Fitting a nanobody to an AraC family transcriptional regulator

A phenylalanine on one helix of the target, an AraC family transcriptional regulator from Bacteroidota, sits among several side chains of the starting nanobody. Every structure and binding outcome here is a computer prediction, not a measurement.

Target: MVKDDFVYHYIDSLKLMLKNQRPVSEAMKLLKFEELMLYLLEKYPQIILSFQPERKTNFDDIALKKIVEINLMNNLTLEELAFLCNTSLSTFKRRFMKLYGMPPNKWILQRRMEKAAHLLKNYHIRTSEVFYQVGYENHSSFSQSFKHTFGKTPKEYQTQLLNA

Starting binder: EVQLVESGGGLVQAGGFLRLSCELRGSTLSDYSMAWFRQAPGKEREFVAGMYITSYYAEFVKGRFTISRDNAKSTVYLQMSSLKPEDTAIYFCARSPPYYAVVTGIGKIYWGRGTQVTVSS

Predicted structure:
């Protein structure tokens, strides 16, 4: 770990950002922090495992966000997502609310519907091909959720885009 | 060729005890998160208990079940006490990588075939 090329270059990138004498945005600070944390989690997991629980809070939050994002379009239950995060459902929901500002089911539904609407902008996509790309097992349940969210079926929505 | 083999299920009267076992074959246990899930007829599969470094439990379990592991035997246990008819379900053992390995895109959960637990009133 002492001689790690990524860590040296990471430090150099920080030095370059500080030379600009412009304040680093909060978004950029988070991005740089997440880059390092994900690298350390992948390259040196045993060191991260040795941390005391209170020191691991930032790693756990970053890992939770990544696990949710990677699995957003997969058909996993919240309990399975919590299991991947090594935590209880109640702790997962509490941490999720803290990090995202809304309950997991609502947030995931919203993200899936936004992706579905984006996919429907491609006139080459049949509406019957969308549901499995956004984590639904069948077209009927997808269409109900989509209509509830947008007030139109996926086909009606796609047709409206053509006329706009 | 990783396999999860559950055992120890059966019929028991309310208030009784059972100890479920889950043997991990084809891999060592020590680096993995392990859990028990259950599925009652007509219901979704639900989390019961999990363990990596520390153990954690579903709210309905509090004080009645204990998860433990024996790394030398590559086996995870669920000690069940004060069993109720609503605990009747198929109990599945599950394994996943430690959460830090999951962040690299390896999010596969391995499932056992399950063992039936039936609690009569």
């Amino acid at each position: 770990m002492v001689k790690d090329d990524f860590v040296y270059h990471y430090i150099d990138s920080l030095k370059l950002m500080l030379k600009n004498q412009r304040p680093v945005s909060e978004a950029m600070k988070l991005l740089k922090f997440e880059e390092l944390m994900l690298y350390l989690l992948e390259k040196y997991p045993q060191i991260i495992l040795s941390f005391q629980p209170e020191r691991k809070t930032n790693f756990d939050d970053i890992a939770l966000k990544k696990i949710v994002e990677i699995n957003l379009m997969n058909n996993l239950t919240l309990e399975e997502l919590a299991f991947l995060c090594n935590t209880s459902l109640s702790t997962f929901k509490r941490r999720f609310m803290k990090l995202y500002g809304m309950p997991p089911n609502k947030w995931i539904l919203q993200r899936r519907m936004e992706k579905a609407a984006h996919l429907l902008k491609n006139y080459h996509i049949r509406t019957s091909e969308v549901f499995y790309q956004v984590g639904y097992e069948n077209h009927s349940s997808f269409s109900q959720s989509f209509k509830h969210t947008f007030g139109k079926t996926p086909k009606e929505y796609q047709t409206q885009l053509l006329n706009a | 060729e990783v396999q999860l083999v559950e055992s120890g299920g059966g019929l028991v009267q309310a208030g009784g005890f059972l100890r479920l076992s889950c043997e991990l074959r084809g891999s060592t246990l020590s680096d993995y998160s392990m859990a028990w899930f259950r599925q009652a007829p007509g219901k979704e599969r639900e989390f019961v208990a999990g363990m990596y470094i520390t153990s954690y439990y579903a709210e309905f379990v509090k004080g009645r079940f204990t998860i433990s592991r024996d790394n030398a035997k590559s086996t995870v246990y669920l000690q069940m006490s004060s069993l109720k008819p609503e605990d009747t379900a198929i109990y599945f053992c599950a394994r996943s990588p430690p959460y830090y390995a999951v962040v690299t895109g390896i999010g596969k959960i391995y499932w056992g075939r399950g063992t039936q637990v039936t609690v009569s009133s």

That phenylalanine, target F83, meets binder A35 in CDR1, F37 in the framework, and A94, S96 and I109 in CDR3. The framework also lies against acidic target E79 and E80, while CDR2 reaches target L49 and N86 through S88. Each variant below makes substitutions in the running best, initially the starting binder.

What happens with A35Q+V103D? Prediction: the variant is expected to bind more weakly. Beforehand, binder A35 rests against target F83, and V103 in CDR3 against target L38; afterwards, the binder cannot be placed reliably. Polar groups may suit these hydrophobic partners poorly, though either substitution could be responsible.

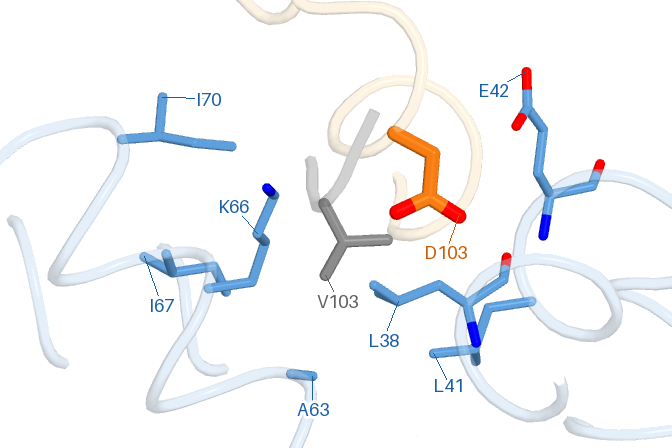
V103D, with the old side chain in gray, the new one in orange and target residues, including L38, L41 and K66, in blue. In every panel, a dashed line is a polar contact in that particular model; the text counts only contacts that most of the models share.

How does A35L+Y52F+Y100I fare? Prediction: it underperforms in silico, with no dependable binding geometry. Leucine adds bulk beside target F83, binder Y52 in CDR2 loses its hydroxyl near target L49, and Y100 in CDR3 has no lasting contact to lose. Crowding at position 35 would fit both variants so far, but neither isolates it.

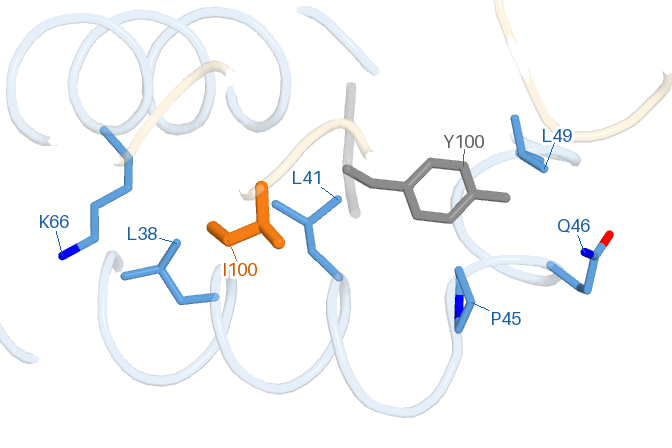
Y100I, with target L41, P45, Q46 and L49.

Does reversing a CDR3 charge with K108E matter? Prediction: computed binding is about the same, and the substitution is not kept. Neither lysine nor glutamate makes a persistent target contact, which probably explains the indifference.

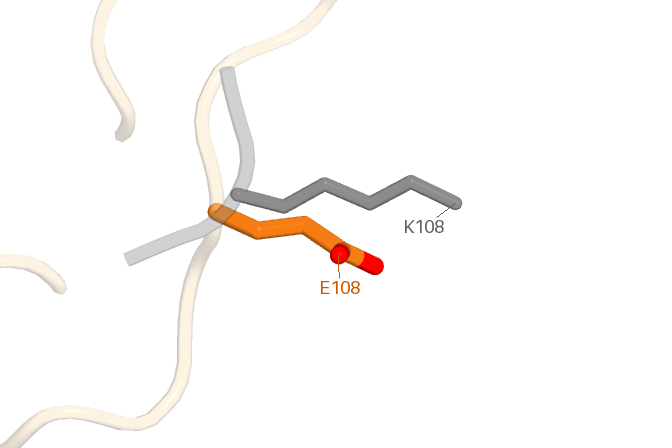
K108E, with no target residue close enough to draw.

What does Y56G do in CDR2? Prediction: it is expected to reduce affinity. The tyrosine lies across target loop residues N86, T87 and S88, and without it the binder's placement becomes uncertain. Glycine has no side chain to cover that loop and may also loosen CDR2.

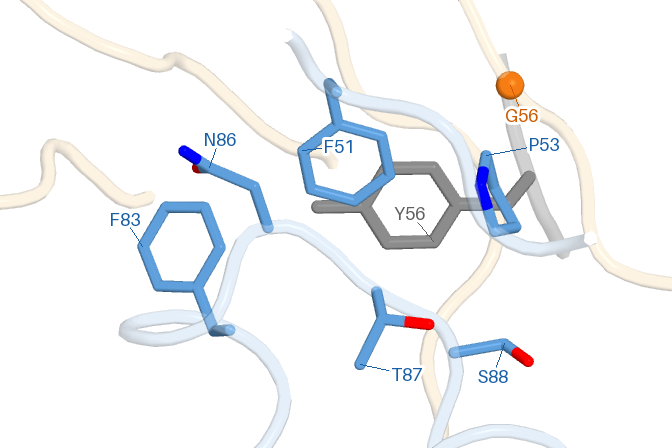
Y56G, with target N86, T87 and S88.

How about S96I in CDR3? Prediction: modelled binding is weaker. The serine sits against target F83, and the isoleucine variant finds no convincing fit. Although isoleucine generally suits an aromatic neighbour, its branched side chain may be too large here.

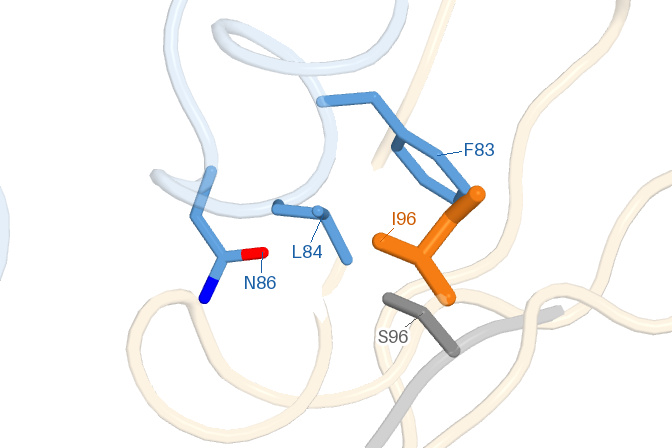
S96I, with target F83, L84 and N86.

What follows from S33E+S96Q+Y100F? Prediction: this variant underperforms in silico and cannot be positioned with confidence. In the running best, S33 in CDR1 hydrogen-bonds to target N86, binder S96 meets target F83, and binder Y100 has no stable partner. Lengthening the serines may disrupt a close fit, but their effects cannot be separated.

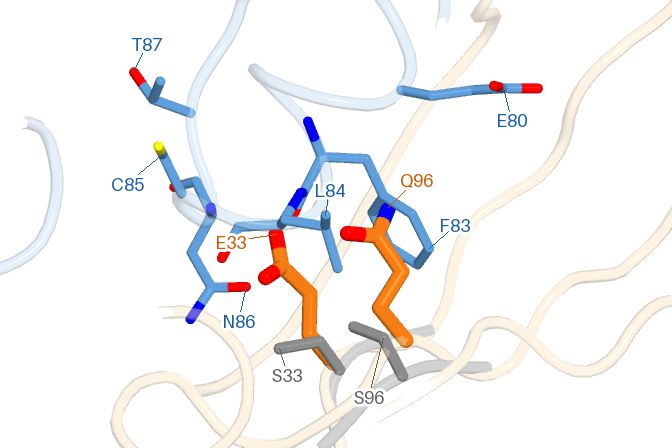
S33E and S96Q, with target F83, L84 and N86.

What does T104Y bring to CDR3? Prediction: it is expected to enhance affinity, and the variant becomes the running best. The threonine has no regular contact, whereas the tyrosine grazes target F33, E34, K66 and I70. The binder also shifts, bringing its Y52 against target N86. Since the new ring's contacts are light, the gain may owe something to that repositioning.

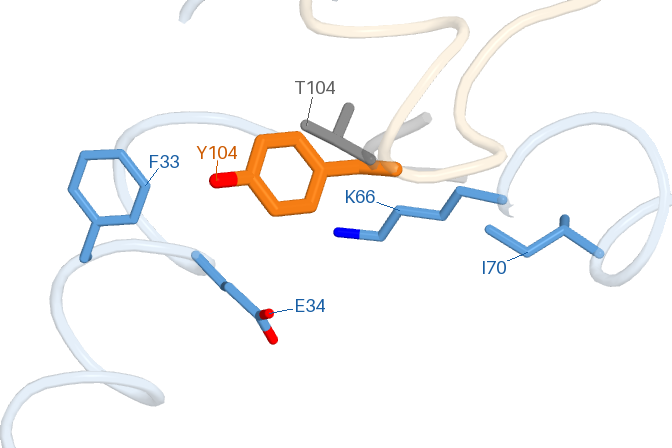
T104Y, with target F33, E34, K66 and I70.

What is the effect of I106A? Prediction: the variant is predicted to bind more weakly. In the running best, I106 in CDR3 nestles against target L38 and L41, and alanine loses both contacts. Binder D31 gains a salt bridge to target K43, and binder Y52 and Y99 gain hydrogen bonds to target E42, while Y52 leaves target N86. These polar contacts apparently do not repay the lost packing.

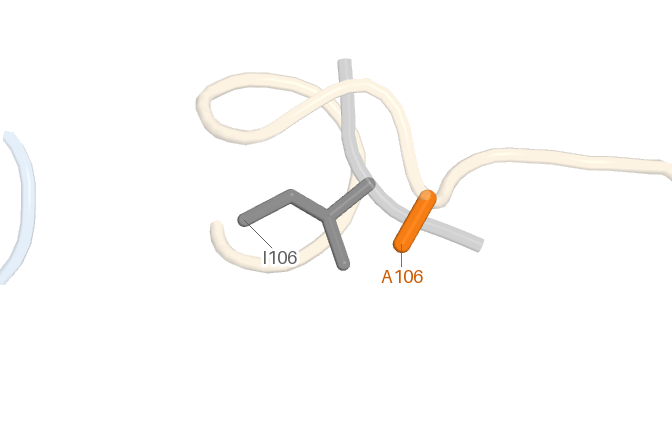
I106A, with no target residue near enough to show.

How does the binder respond to Y32F+S33R+I109P? Prediction: computed binding is far weaker, and no trustworthy arrangement emerges. Beforehand, Y32 in CDR1 touches target L49, binder S33 hydrogen-bonds to target N86, and binder I109 lies against target E80, F83 and L84. Arginine may crowd the serine's space and proline may distort CDR3, but no single cause is isolated.

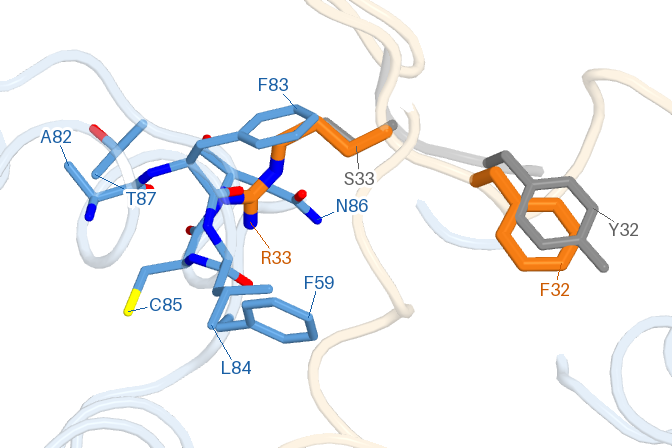
S33R and Y32F, with target F59, F83 and N86.

And what of I106Y? Prediction: it is expected to reduce affinity. The binder shifts, and the tyrosine keeps neither of the isoleucine's contacts with target L38 and L41. With alanine also disfavored, these leucines seem to prefer a medium-sized aliphatic partner in this design.

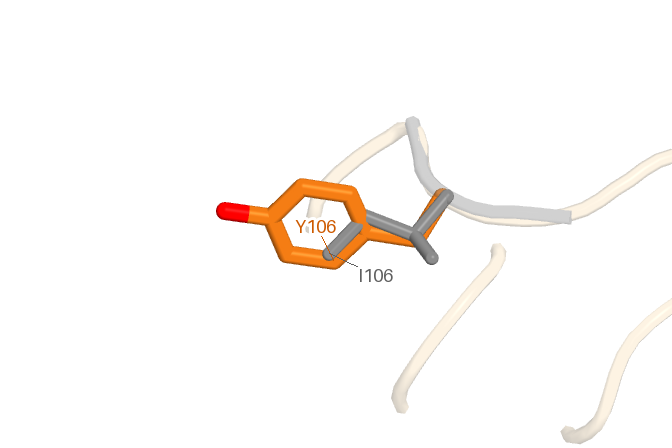
I106Y, with no target residue within drawing range.

What comes of A35P+S96A+P98I? Prediction: it underperforms in silico by a wide margin, leaving the binding geometry unresolved. In the running best, binder A35 and S96 contact target F83, and P98 in CDR3 brushes target L49. Adding a proline to a strand and removing one from a loop could both reshape the backbone, although the individual effects are unknown.

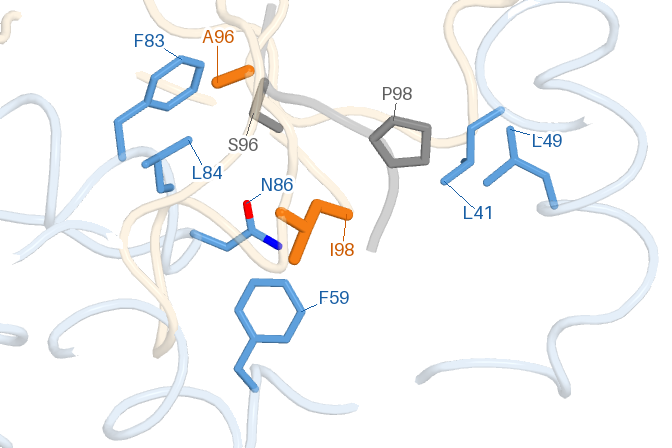
S96A and P98I, with target L49, F83 and L84.

Where does R95T+S96A lead? Prediction: expected affinity is essentially unchanged, so the running best stays. Position 95 in CDR3 skims target F83 with either side chain, and alanine at 96 keeps the serine's contact with that ring. The binder shifts, and its S33 also meets the ring. The hydroxyl at 96 therefore looks dispensable.

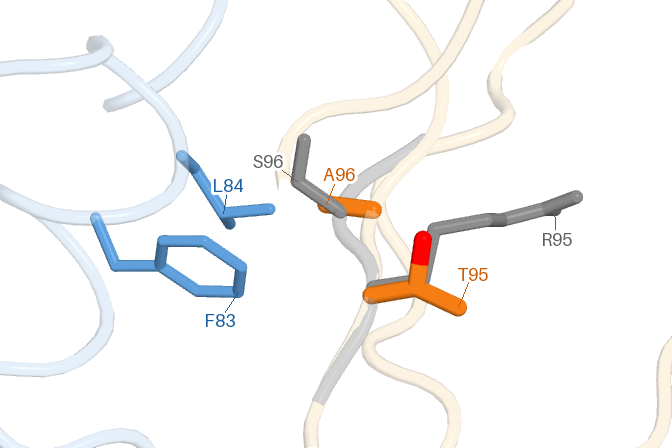
S96A and R95T, with target F83 and L84.

What happens in CDR3 with G105D? Prediction: the variant is expected to bind far more weakly. The glycine just reaches target I70, and with aspartate the binder has no reliable placement. A charge beside that hydrophobic residue may be costly, or the loop may need a backbone shape that glycine adopts most easily.

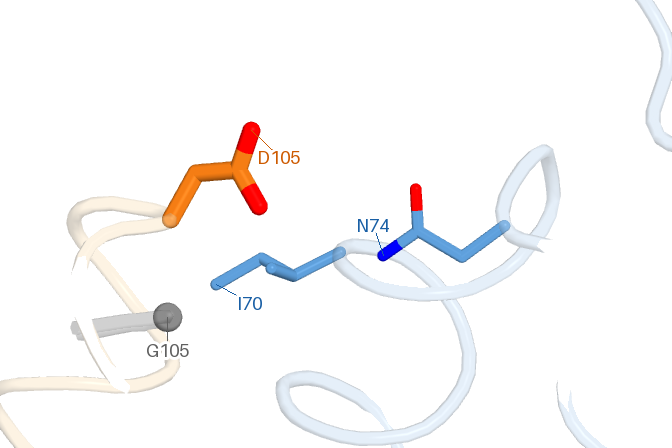
G105D, with target I70 and N74.

How does R95T+Y100G compare? Prediction: it outperforms the running best in silico and replaces it. Binder Y100, by now resting against target I48, gives way to a glycine that grazes target E42, while position 95 still skims target F83. The binder shifts so that its S33, I53 and Y99 gain contacts with target F83, L49 and A63, respectively, and its F37 and A94 leave target E79 and F83. Glycine may let CDR3 settle differently, since R95T gave no gain alongside S96A, but neither substitution is tested alone.

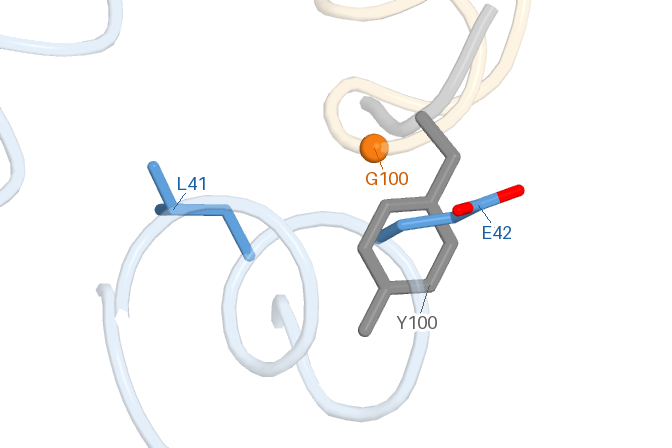
Y100G, with target L41 and E42.

What about L29I+S96A+Y104T, which restores the original threonine at 104? Prediction: the variant is predicted to bind more tightly and becomes the running best. Position 29 in CDR1 has no sustained contact either way, binder A96 touches target F83 and L84 only lightly, and T104 gives up the tyrosine's contact with target E42. Elsewhere, binder P98 meets target P45, and binder Y99 gains a contact with target I48 and a backbone hydrogen bond to target N86. The benefit may thus be indirect, and it cannot be assigned to one substitution.

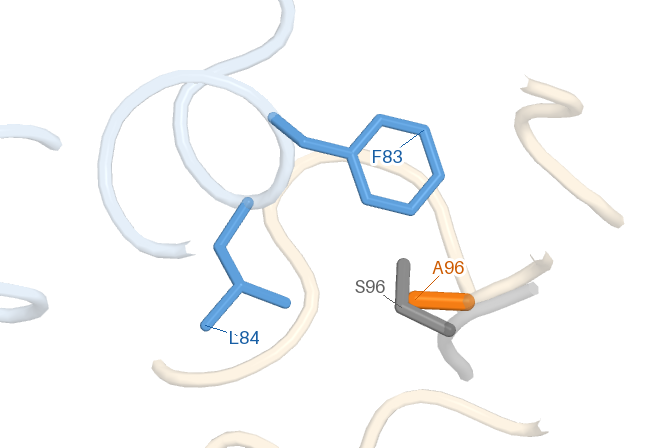
S96A, with target F83 and L84.

What does Y52N+I53L do in CDR2? Prediction: it is expected to reduce affinity, and the running best stands. Asparagine keeps the tyrosine's contact with target L49 but loses target Q46, while leucine, like isoleucine, meets target L49 and S50. Binder P98 also leaves target P45, and binder Y99 loses its hydrogen bond to target N86. The ring at 52 may help support CDR3, though I53L could contribute too.

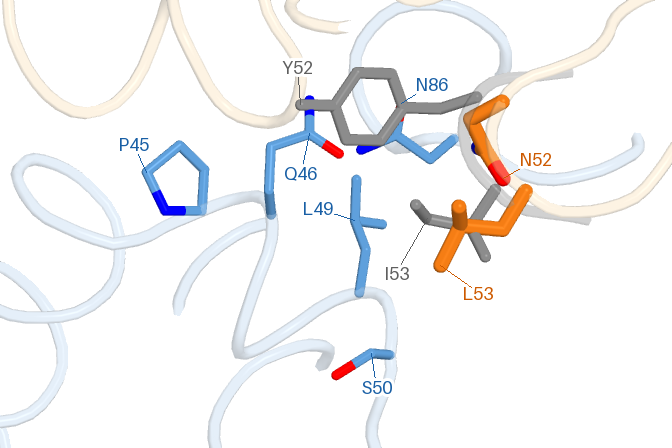
Y52N and I53L, with target Q46, L49 and S50.

The overall best design is the starting binder with L29I+R95T+S96A+Y100G. It is predicted to bind far more tightly than the start, with moderate confidence in its modelled interface.

Final binder: EVQLVESGGGLVQAGGFLRLSCELRGSTISDYSMAWFRQAPGKEREFVAGMYITSYYAEFVKGRFTISRDNAKSTVYLQMSSLKPEDTAIYFCATAPPYGAVVTGIGKIYWGRGTQVTVSS

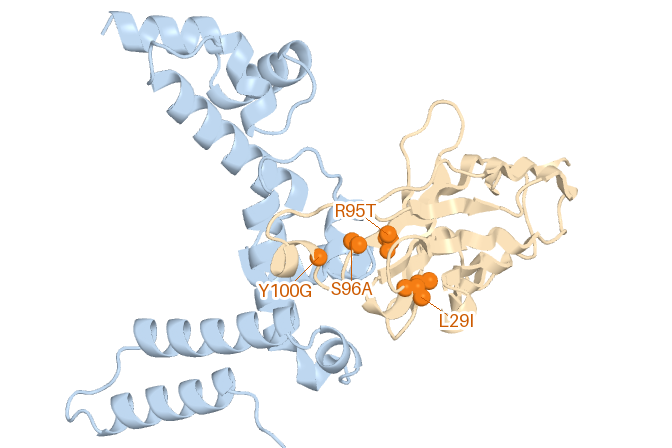
The whole final complex, with the target in pale blue, the binder in pale orange and side chains that differ from the start as orange spheres.

Around target F83, the predictions favor small binder side chains: serine at 33, which also hydrogen-bonds to target N86, alanine at 35, and alanine or serine at 96. Larger hydrophobic residues lie alongside, with binder I109 against target E80, F83 and L84, and framework F37, F47 and W111 covering target E79 and E80. In CDR2, the favored design keeps tyrosine at 56 over the target loop from N86 to S88, and Y52 and I53 against target L49.

In CDR3, the favored arrangement has binder P98 on target P45 and binder Y99 among target L41, I48, L49 and A63, with hydrogen bonds to target D60 and N86. A glycine follows at 100, valines at 102 and 103 lie against the target's helices, and binder G107 makes a backbone hydrogen bond to target N71. The predictions argue against bulk at 96, removing the ring at 56, aspartate at 105, and exchanging I106 for a much smaller or an aromatic residue. Less certainly, because these substitutions come in combinations, they disfavor long charged side chains at 33, larger ones at 35, aspartate at 103, and proline at 35 or 109.